# Mutations in a minibinder against a DUF3291 domain-containing protein

The target was a DUF3291 domain-containing protein from Alphaproteobacteria. Its binding site combined helical tyrosine, isoleucine and methionine side chains with positively charged residues on helices and loops.

Target sequence: MHHLAVYNFNNFRVRADEPVNQGFHDRNDLNFQAAETSEGFVARSGYEGEERPESWGPQVFPRFHIDNGDGWAPATLSLWRDLTALYAFTYSAIHIEAMRNARQWFDRHTWPPYVLWWVSEGHVPTWQDGCERLEHLHDHGSSSFAFDFKTPFDPDGHRTAFDRAAVPR

Starting minibinder, 76 residues: MTLEELKEEFAELLEEFEKDPEYNKLDYDADILELDGVLFIILDITEKNPSDPDSDDLIDKARDKVASEFPGVEVI

Structure prediction before any mutation:
Amino acid sequence: MHHLAVYNFNNFRVRADEPVNQGFHDRNDLNFQAAETSEGFVARSGYEGEERPESWGPQVFPRFHIDNGDGWAPATLSLWRDLTALYAFTYSAIHIEAMRNARQWFDRHTWPPYVLWWVSEGHVPTWQDGCERLEHLHDHGSSSFAFDFKTPFDPDGHRTAFDRAAVPR
Amino acid sequence: MTLEELKEEFAELLEEFEKDPEYNKLDYDADILELDGVLFIILDITEKNPSDPDSDDLIDKARDKVASEFPGVEVI
């Protein structure tokens, strides 16, 4: 009936093609492949100018974006069966390994690095939706419109419990 | 150190942070877990209240403090 959407966004400290960012680019395809083969993965957006997957609407960035002169920032948008499936991937060994290195690549930020929300089955969210949800989470905190793993909501809009410690690794 | 000992020691550190006039300006959320024999603190630090640009330095300082208290633990 519903799928869990996740949008994440960061700014690179420097232009995407600088050598310091090579570690990010080296890991990117493997992390997409790991997500796509994870239990409970549904779908992800591609990017404008790439053949597959198709981009879910025009690529836009939240107001937090800092353009390093190349107009690019790392962001992903995907759909998952539920909180458990997304959490299990997020804290999988391959993704944690990338997270260990994220401070080398990404600017520090005072806004949340990701946002979650529910969509009806068959609905495909857009990049604009992701930006709006992330900004809302920053401006207002967790709600049924925009939340995180710390303070999650169910598809009916009620605050729910999520036992992060019980998720299989 | 065991996973349960780390959880207890981290909770004690947060109690000390709440007594500190600077660190008590921050909120701390963490996922504490073990993968392949390595202990991790997945640490999310935010401001209790929106503040000026200098908050980034305080967050870095707090992260460094956590890392220094738990040598051999991966703080990310």

Every structure and binding outcome described here was computed rather than measured.

In the starting model, binder strand residues L33, L35, F40 and I42 covered a patch formed by target Y91, I96 and R100. Binder D29 and D31 formed salt bridges with target R164, binder E74 with target R100, and binder D60 with target R103 and R108. Each mutant was made from, and compared with, the working design, meaning the best design up to that point. Residues below belong to the binder unless assigned to the target.

## 1. L33->I

Predicted affinity for the L33->I mutant stayed about the same. On strand 1, leucine had rested against target Y91, whereas isoleucine touched target R169. A similarly sized hydrophobic side chain apparently exchanged one contact for another of comparable value. The working design kept L33.

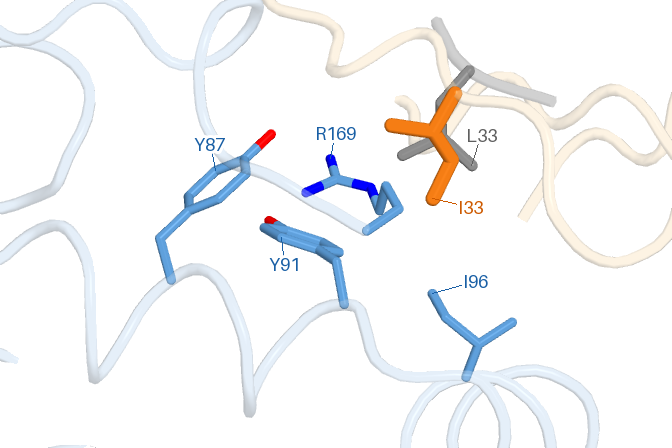
L33->I near target Y87, Y91, I96 and R169, with the old side chain gray, the new one orange and target residues blue. These views use one predicted model apiece and draw its polar contacts as dashes; the text goes by what most predictions agree on, which may be fewer bonds.

## 2. L33->R/F40->N

L33->R/F40->N gave a loss in predicted affinity and was dropped. L33 had contacted target Y91, and F40 on strand 2 had covered target I96 and R100. The mutant could not be placed reliably on the target. Charged and polar replacements probably suited this largely hydrophobic patch poorly, although their effects were not separated.

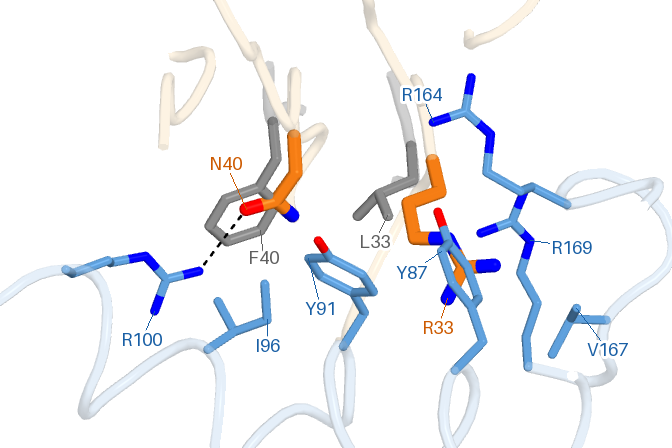
L33->R/F40->N with nearby target residues, including Y91, I96, R100 and R169.

## 3. D60->E

D60->E was predicted to bind about as effectively as the working design. On helix 2, glutamate preserved the salt bridges to target R103 and R108 but lost aspartate's close packing against the latter. This suggested that charge mattered more here than exact length. D60 was retained.

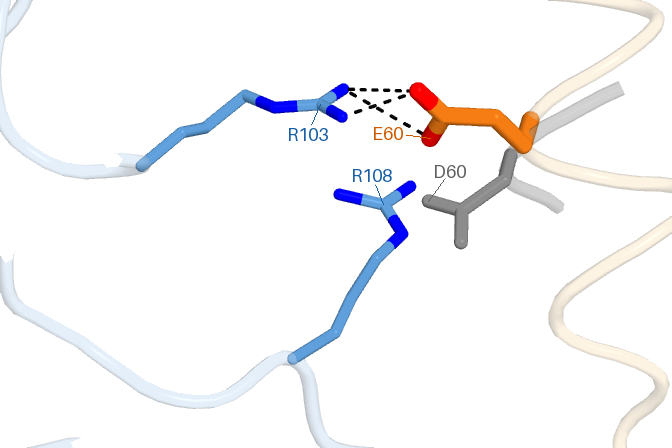
D60->E beside target R103 and R108.

## 4. V38->E

If tested, V38->E would be expected to come out level with the working design. Neither side chain at this strand 2 position made a persistent target contact. Elsewhere, D56 gained a backbone hydrogen bond with target R108 and I76 reached target M99, while D29 and D31 lost packing against target K150 and R164, respectively. These shifts may have cancelled out, and the mutant was set aside.

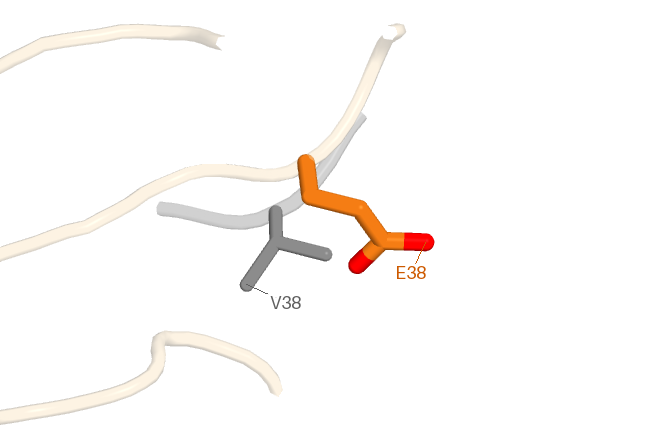
V38->E, with no target residue close enough to be shown.

## 5. D56->Q/D60->R

D56->Q/D60->R behaved as a weaker binder in the predictions and was not kept. Both helix 2 aspartates had lain against target R108, with D60 forming salt bridges to target R103 and R108. No dependable bound arrangement emerged. Repulsion between the new arginine and those of the target was a plausible cause, but a contribution from Q56 could not be excluded.

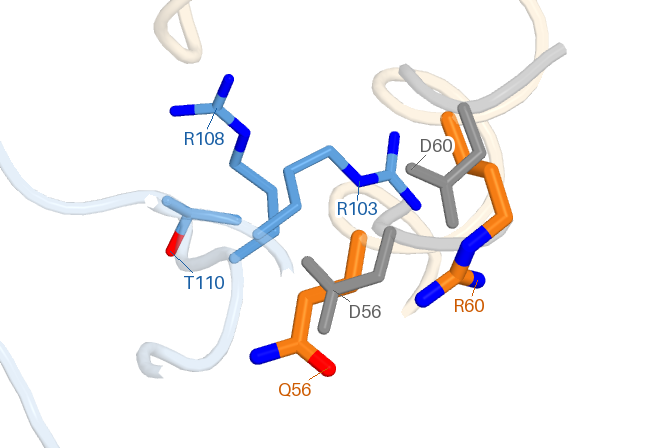
D56->Q/D60->R near target R103, R108 and T110.

## 6. D31->K/E74->Q

Predicted affinity for D31->K/E74->Q went down. D31 on strand 1 had hydrogen-bonded to target Y87 and paired with target R164, while E74 on strand 3 had paired with target R100. The mutant's contacts were uncertain, but neither lysine nor glutamine could supply the negative charge for those salt bridges, which may explain the decline. Both acids stayed.

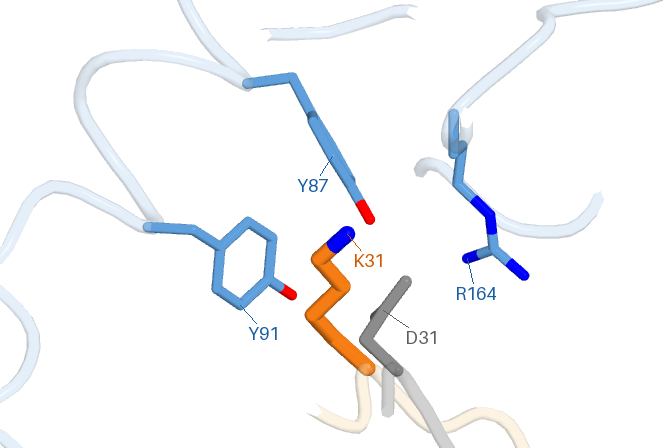
D31->K beside target Y87, Y91 and R164.

## 7. L35->Y/I42->M

L35->Y/I42->M brought a predicted loss of affinity and was discarded. L35 on strand 1 had touched target I96, and I42 on strand 2 had touched target Y91. The modelled complex was too uncertain to assign new contacts. A bulkier, more polar tyrosine or a more flexible methionine might have disturbed the fit, but neither was examined alone.

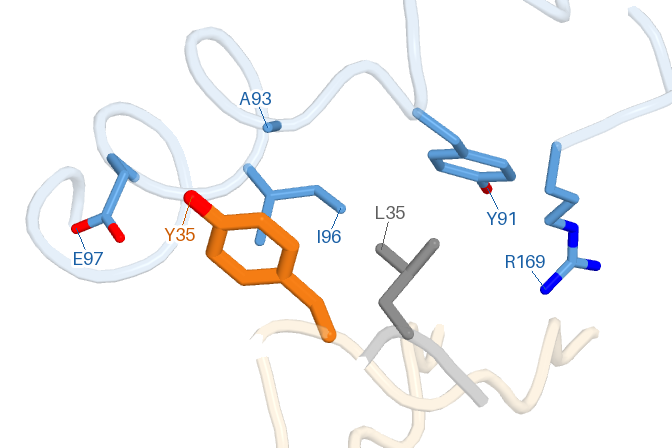
L35->Y among target Y91, A93, I96, E97 and R169.

## 8. D60->A/I76->V

D60->A/I76->V was predicted to be a much weaker binder than the working design. Alanine removed the carboxylate that had paired with target R103 and R108, and valine shortened the terminal strand 3 side chain that had leaned on target R100. With no reliable placement of the mutant, the cost could not be divided between lost charge and reduced packing. Neither mutation was kept.

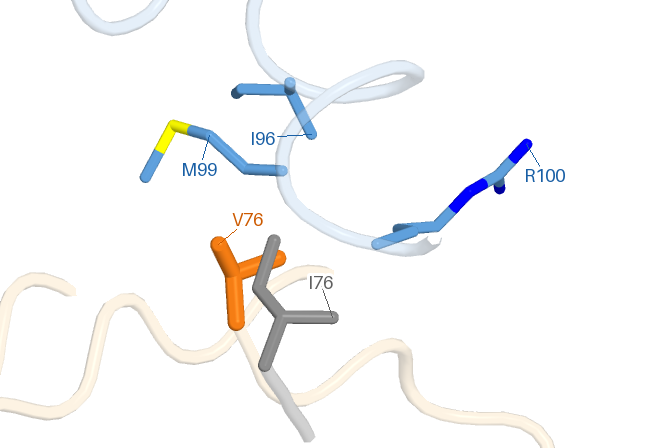
I76->V near target I96, M99 and R100.

## 9. D56->V

D56->V would be expected to come out ahead of the working design in a test. Valine maintained aspartate's contact with target R108 and also reached target H109, suggesting that a branched nonpolar side chain fitted this loop better. Elsewhere, target K150 gained a salt bridge with D27 and a backbone hydrogen bond with Y28, and L33 met target I96. This mutant became the working design.

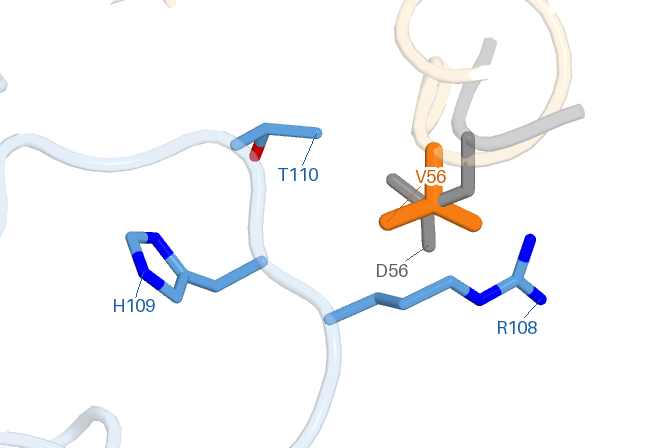
D56->V beside target R108, H109 and T110.

## 10. D29->T/D60->L

D29->T/D60->L was modelled as a severely compromised binder and was dropped. D29 on strand 1 had touched target K150 and formed a salt bridge with target R164, while D60 had paired with target R108. The mutant's binding geometry was unresolved, but both replacements were uncharged. Losing the acid at position 60 again accompanied a decline, though again alongside another mutation.

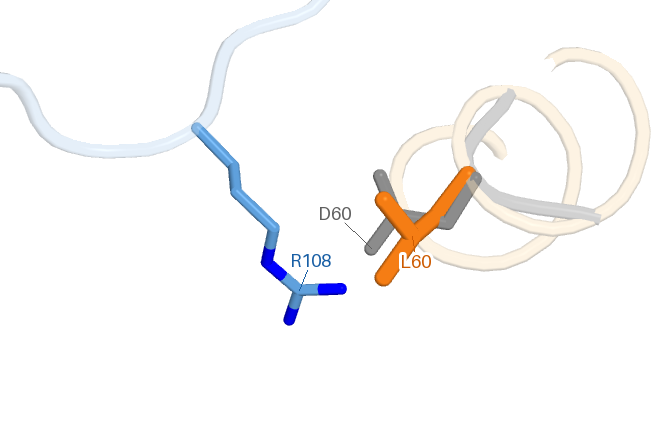
D60->L near target R108, with the mutant superimposed on the earlier design's pose.

## 11. F40->Y

Predicted affinity for F40->Y was essentially unchanged. Phenylalanine had contacted target I96 and R100, and tyrosine kept only the former. Target K150 exchanged its bonds with D27 and Y28 for a salt bridge with D44, and E47 lost its backbone hydrogen bond to target T110. Either aromatic ring appeared acceptable, and F40 remained.

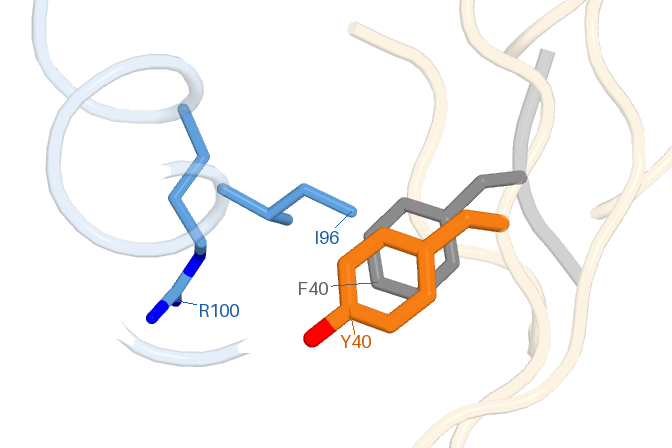
F40->Y next to target I96 and R100.

## 12. D27->F/E74->D

D27->F/E74->D led to lower predicted affinity and was not adopted. On strand 1, phenylalanine gave up the D27 salt bridge to target K150 and found no lasting contact, whereas D74 preserved the bridge to target R100. D44 paired with target K150, but hydrogen bonds from Y28 to that lysine and from E47 to target T110 disappeared. The contacts pointed toward position 27, without isolating it.

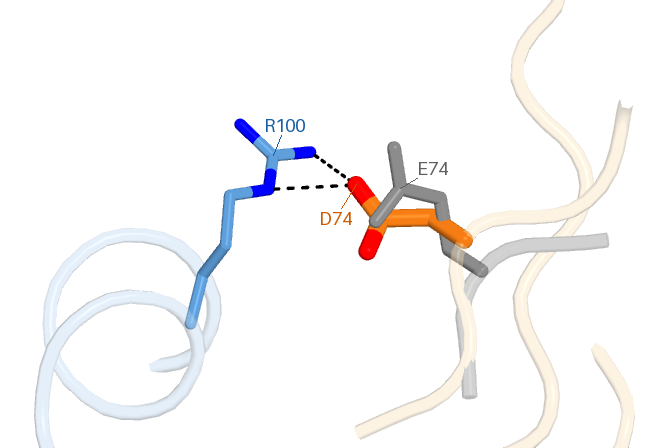
E74->D beside target R100.

## 13. K7->R

K7->R was predicted to be a far stronger binder than the working design. Lysine and arginine at this helix 1 position both only grazed target A165. Meanwhile, D27 lost its salt bridge to target K150, and R63 lost its packing against target R103. The contacts did not explain the large gain. K7->R joined D56->V in the working design.

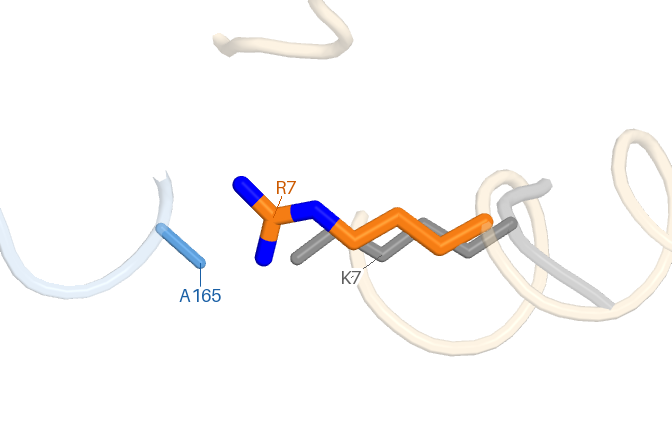
K7->R near target A165.

## 14. E47->D

In a test, E47->D would be expected to roughly match the working design. E47 on strand 2 had lain against target T110, their backbones joined by a hydrogen bond, but the shorter aspartate held no consistent contact. The Y28 bond to target K150 and the I59 contact with target T110 also lapsed. A new salt bridge between D44 and target K150 may have compensated. E47 was retained.

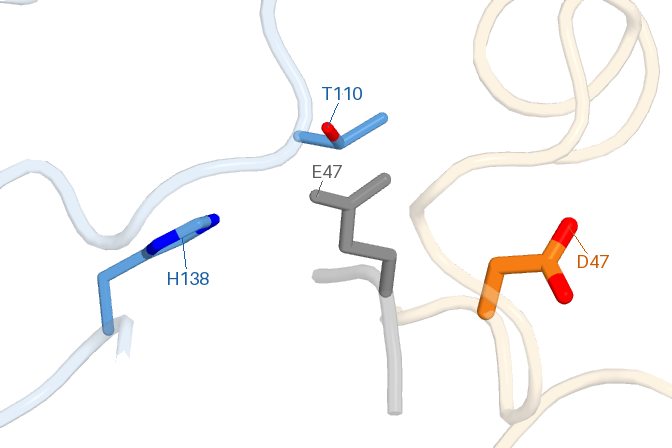
E47->D with target T110 and H138.

## 15. L35->F

L35->F behaved in the predictions as an equivalent of the working design. Leucine had contacted target A93 and I96, whereas phenylalanine met only the alanine, and L33 also lost touch with target I96. Position 35 thus appeared to have room for a ring, making bulk alone an unlikely explanation for mutant 7. The working design kept leucine.

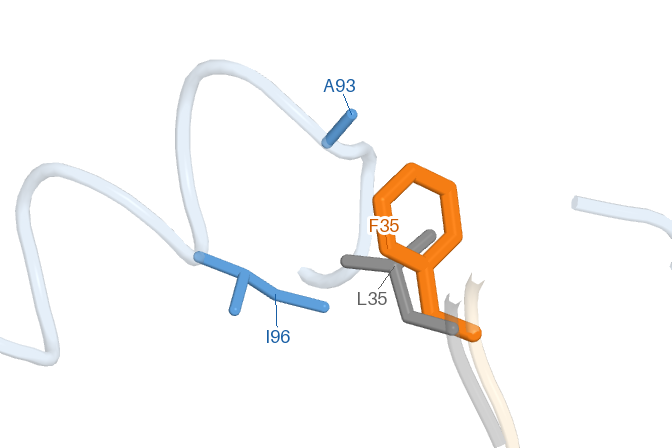
L35->F beside target A93 and I96.

## 16. V38->E/D54->Q

V38->E/D54->Q produced a gain in predicted affinity. Position 38 still lacked a stable target contact, and loop residue 54 only brushed target T110 before and after. Elsewhere, D27 regained its salt bridge to target K150 and I42 reached target M99, while F40 lost contact with target I96, so the benefit may have been indirect. V38->E alone had been neutral, but in an earlier background, leaving the role of D54->Q unproven. Both mutations were carried forward.

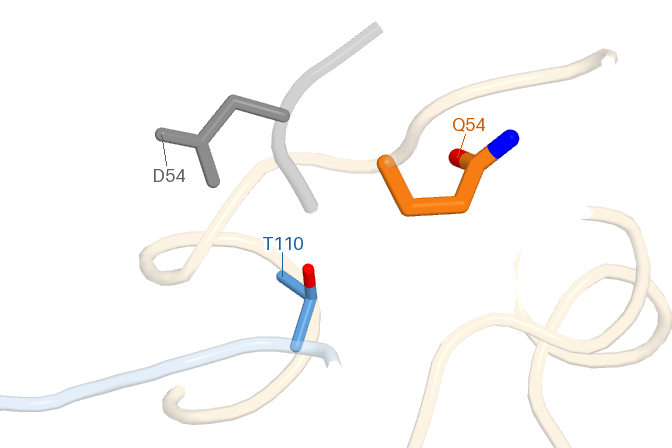
D54->Q near target T110.

## 17. E74->A

Predicted affinity for E74->A held about steady. Glutamate had provided packing and a salt bridge to target R100, which alanine scarcely reached. However, E38 now paired with that arginine, and F40 again touched target I96. Another acid apparently could stand in for E74. The working design was left as it was.

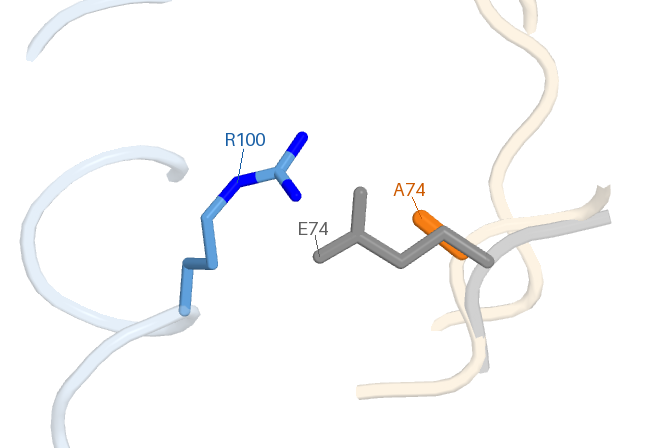
E74->A next to target R100.

## 18. A11->P

A11->P was predicted to bind about as well as the working design. Neither residue at this helix 1 position engaged the target consistently, although E38 gained a salt bridge with target R100 in the mutant. Proline usually destabilizes helices, so this result did not establish that it was harmless to folding. A11 was kept.

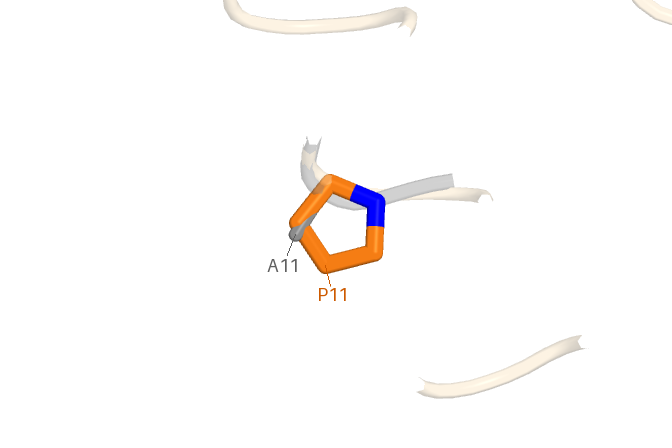
A11->P, with no target residue near enough to appear.

## The final design and the target's preferences

The best design overall was mutant 16, which carried K7->R/V38->E/D54->Q/D56->V and was predicted to bind far better than the starting design.

Final sequence: MTLEELREEFAELLEEFEKDPEYNKLDYDADILELDGELFIILDITEKNPSDPQSVDLIDKARDKVASEFPGVEVI

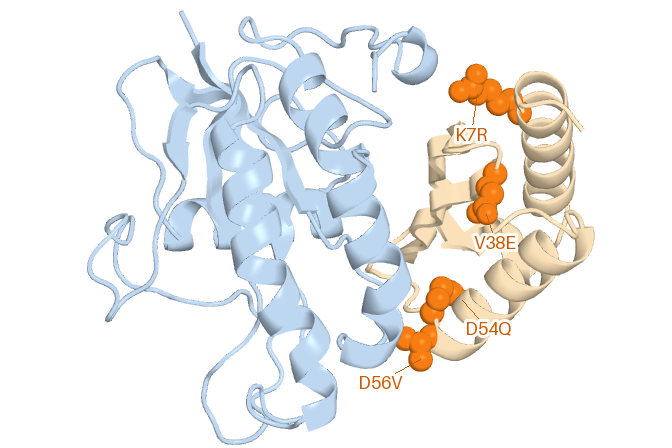
The final complex, with the target pale blue, the binder pale orange and side chains that differ from the start shown as orange spheres.

The predictions favored acidic side chains facing the target's positive charges. In the confidently modelled final interface, D27 paired with target K150, D29 and D31 with target R164, D57 and D60 with target R108, and E74 with target R100. D31 also hydrogen-bonded to target Y87 and Y91. Position 60 accepted either acid, and E74 was dispensable in a design carrying E38.

They also favored hydrophobic strand residues at positions 33, 35, 40, 42 and 76, which together covered target Y91, A93, I96, M99 and R100. Isoleucine at 33, phenylalanine at 35 and tyrosine at 40 were tolerated without benefit. Along the target's R108 to P112 loop, T46, E47 and I59 supplied contacts, and valine was preferred to aspartate at 56. Arginine at 7 and the E38/Q54 pair were favored despite little direct contact.

The predictions disfavored paired mutations that removed or reversed the negative charge at 27, 29, 31 or 60, with the largest losses in mutants that included a nonpolar residue at 60. They likewise argued against polar replacements at 33 and 40 together, and against combining Y35 with M42. Because every predicted loss came from a double mutant, these cautions applied most firmly to the combinations examined.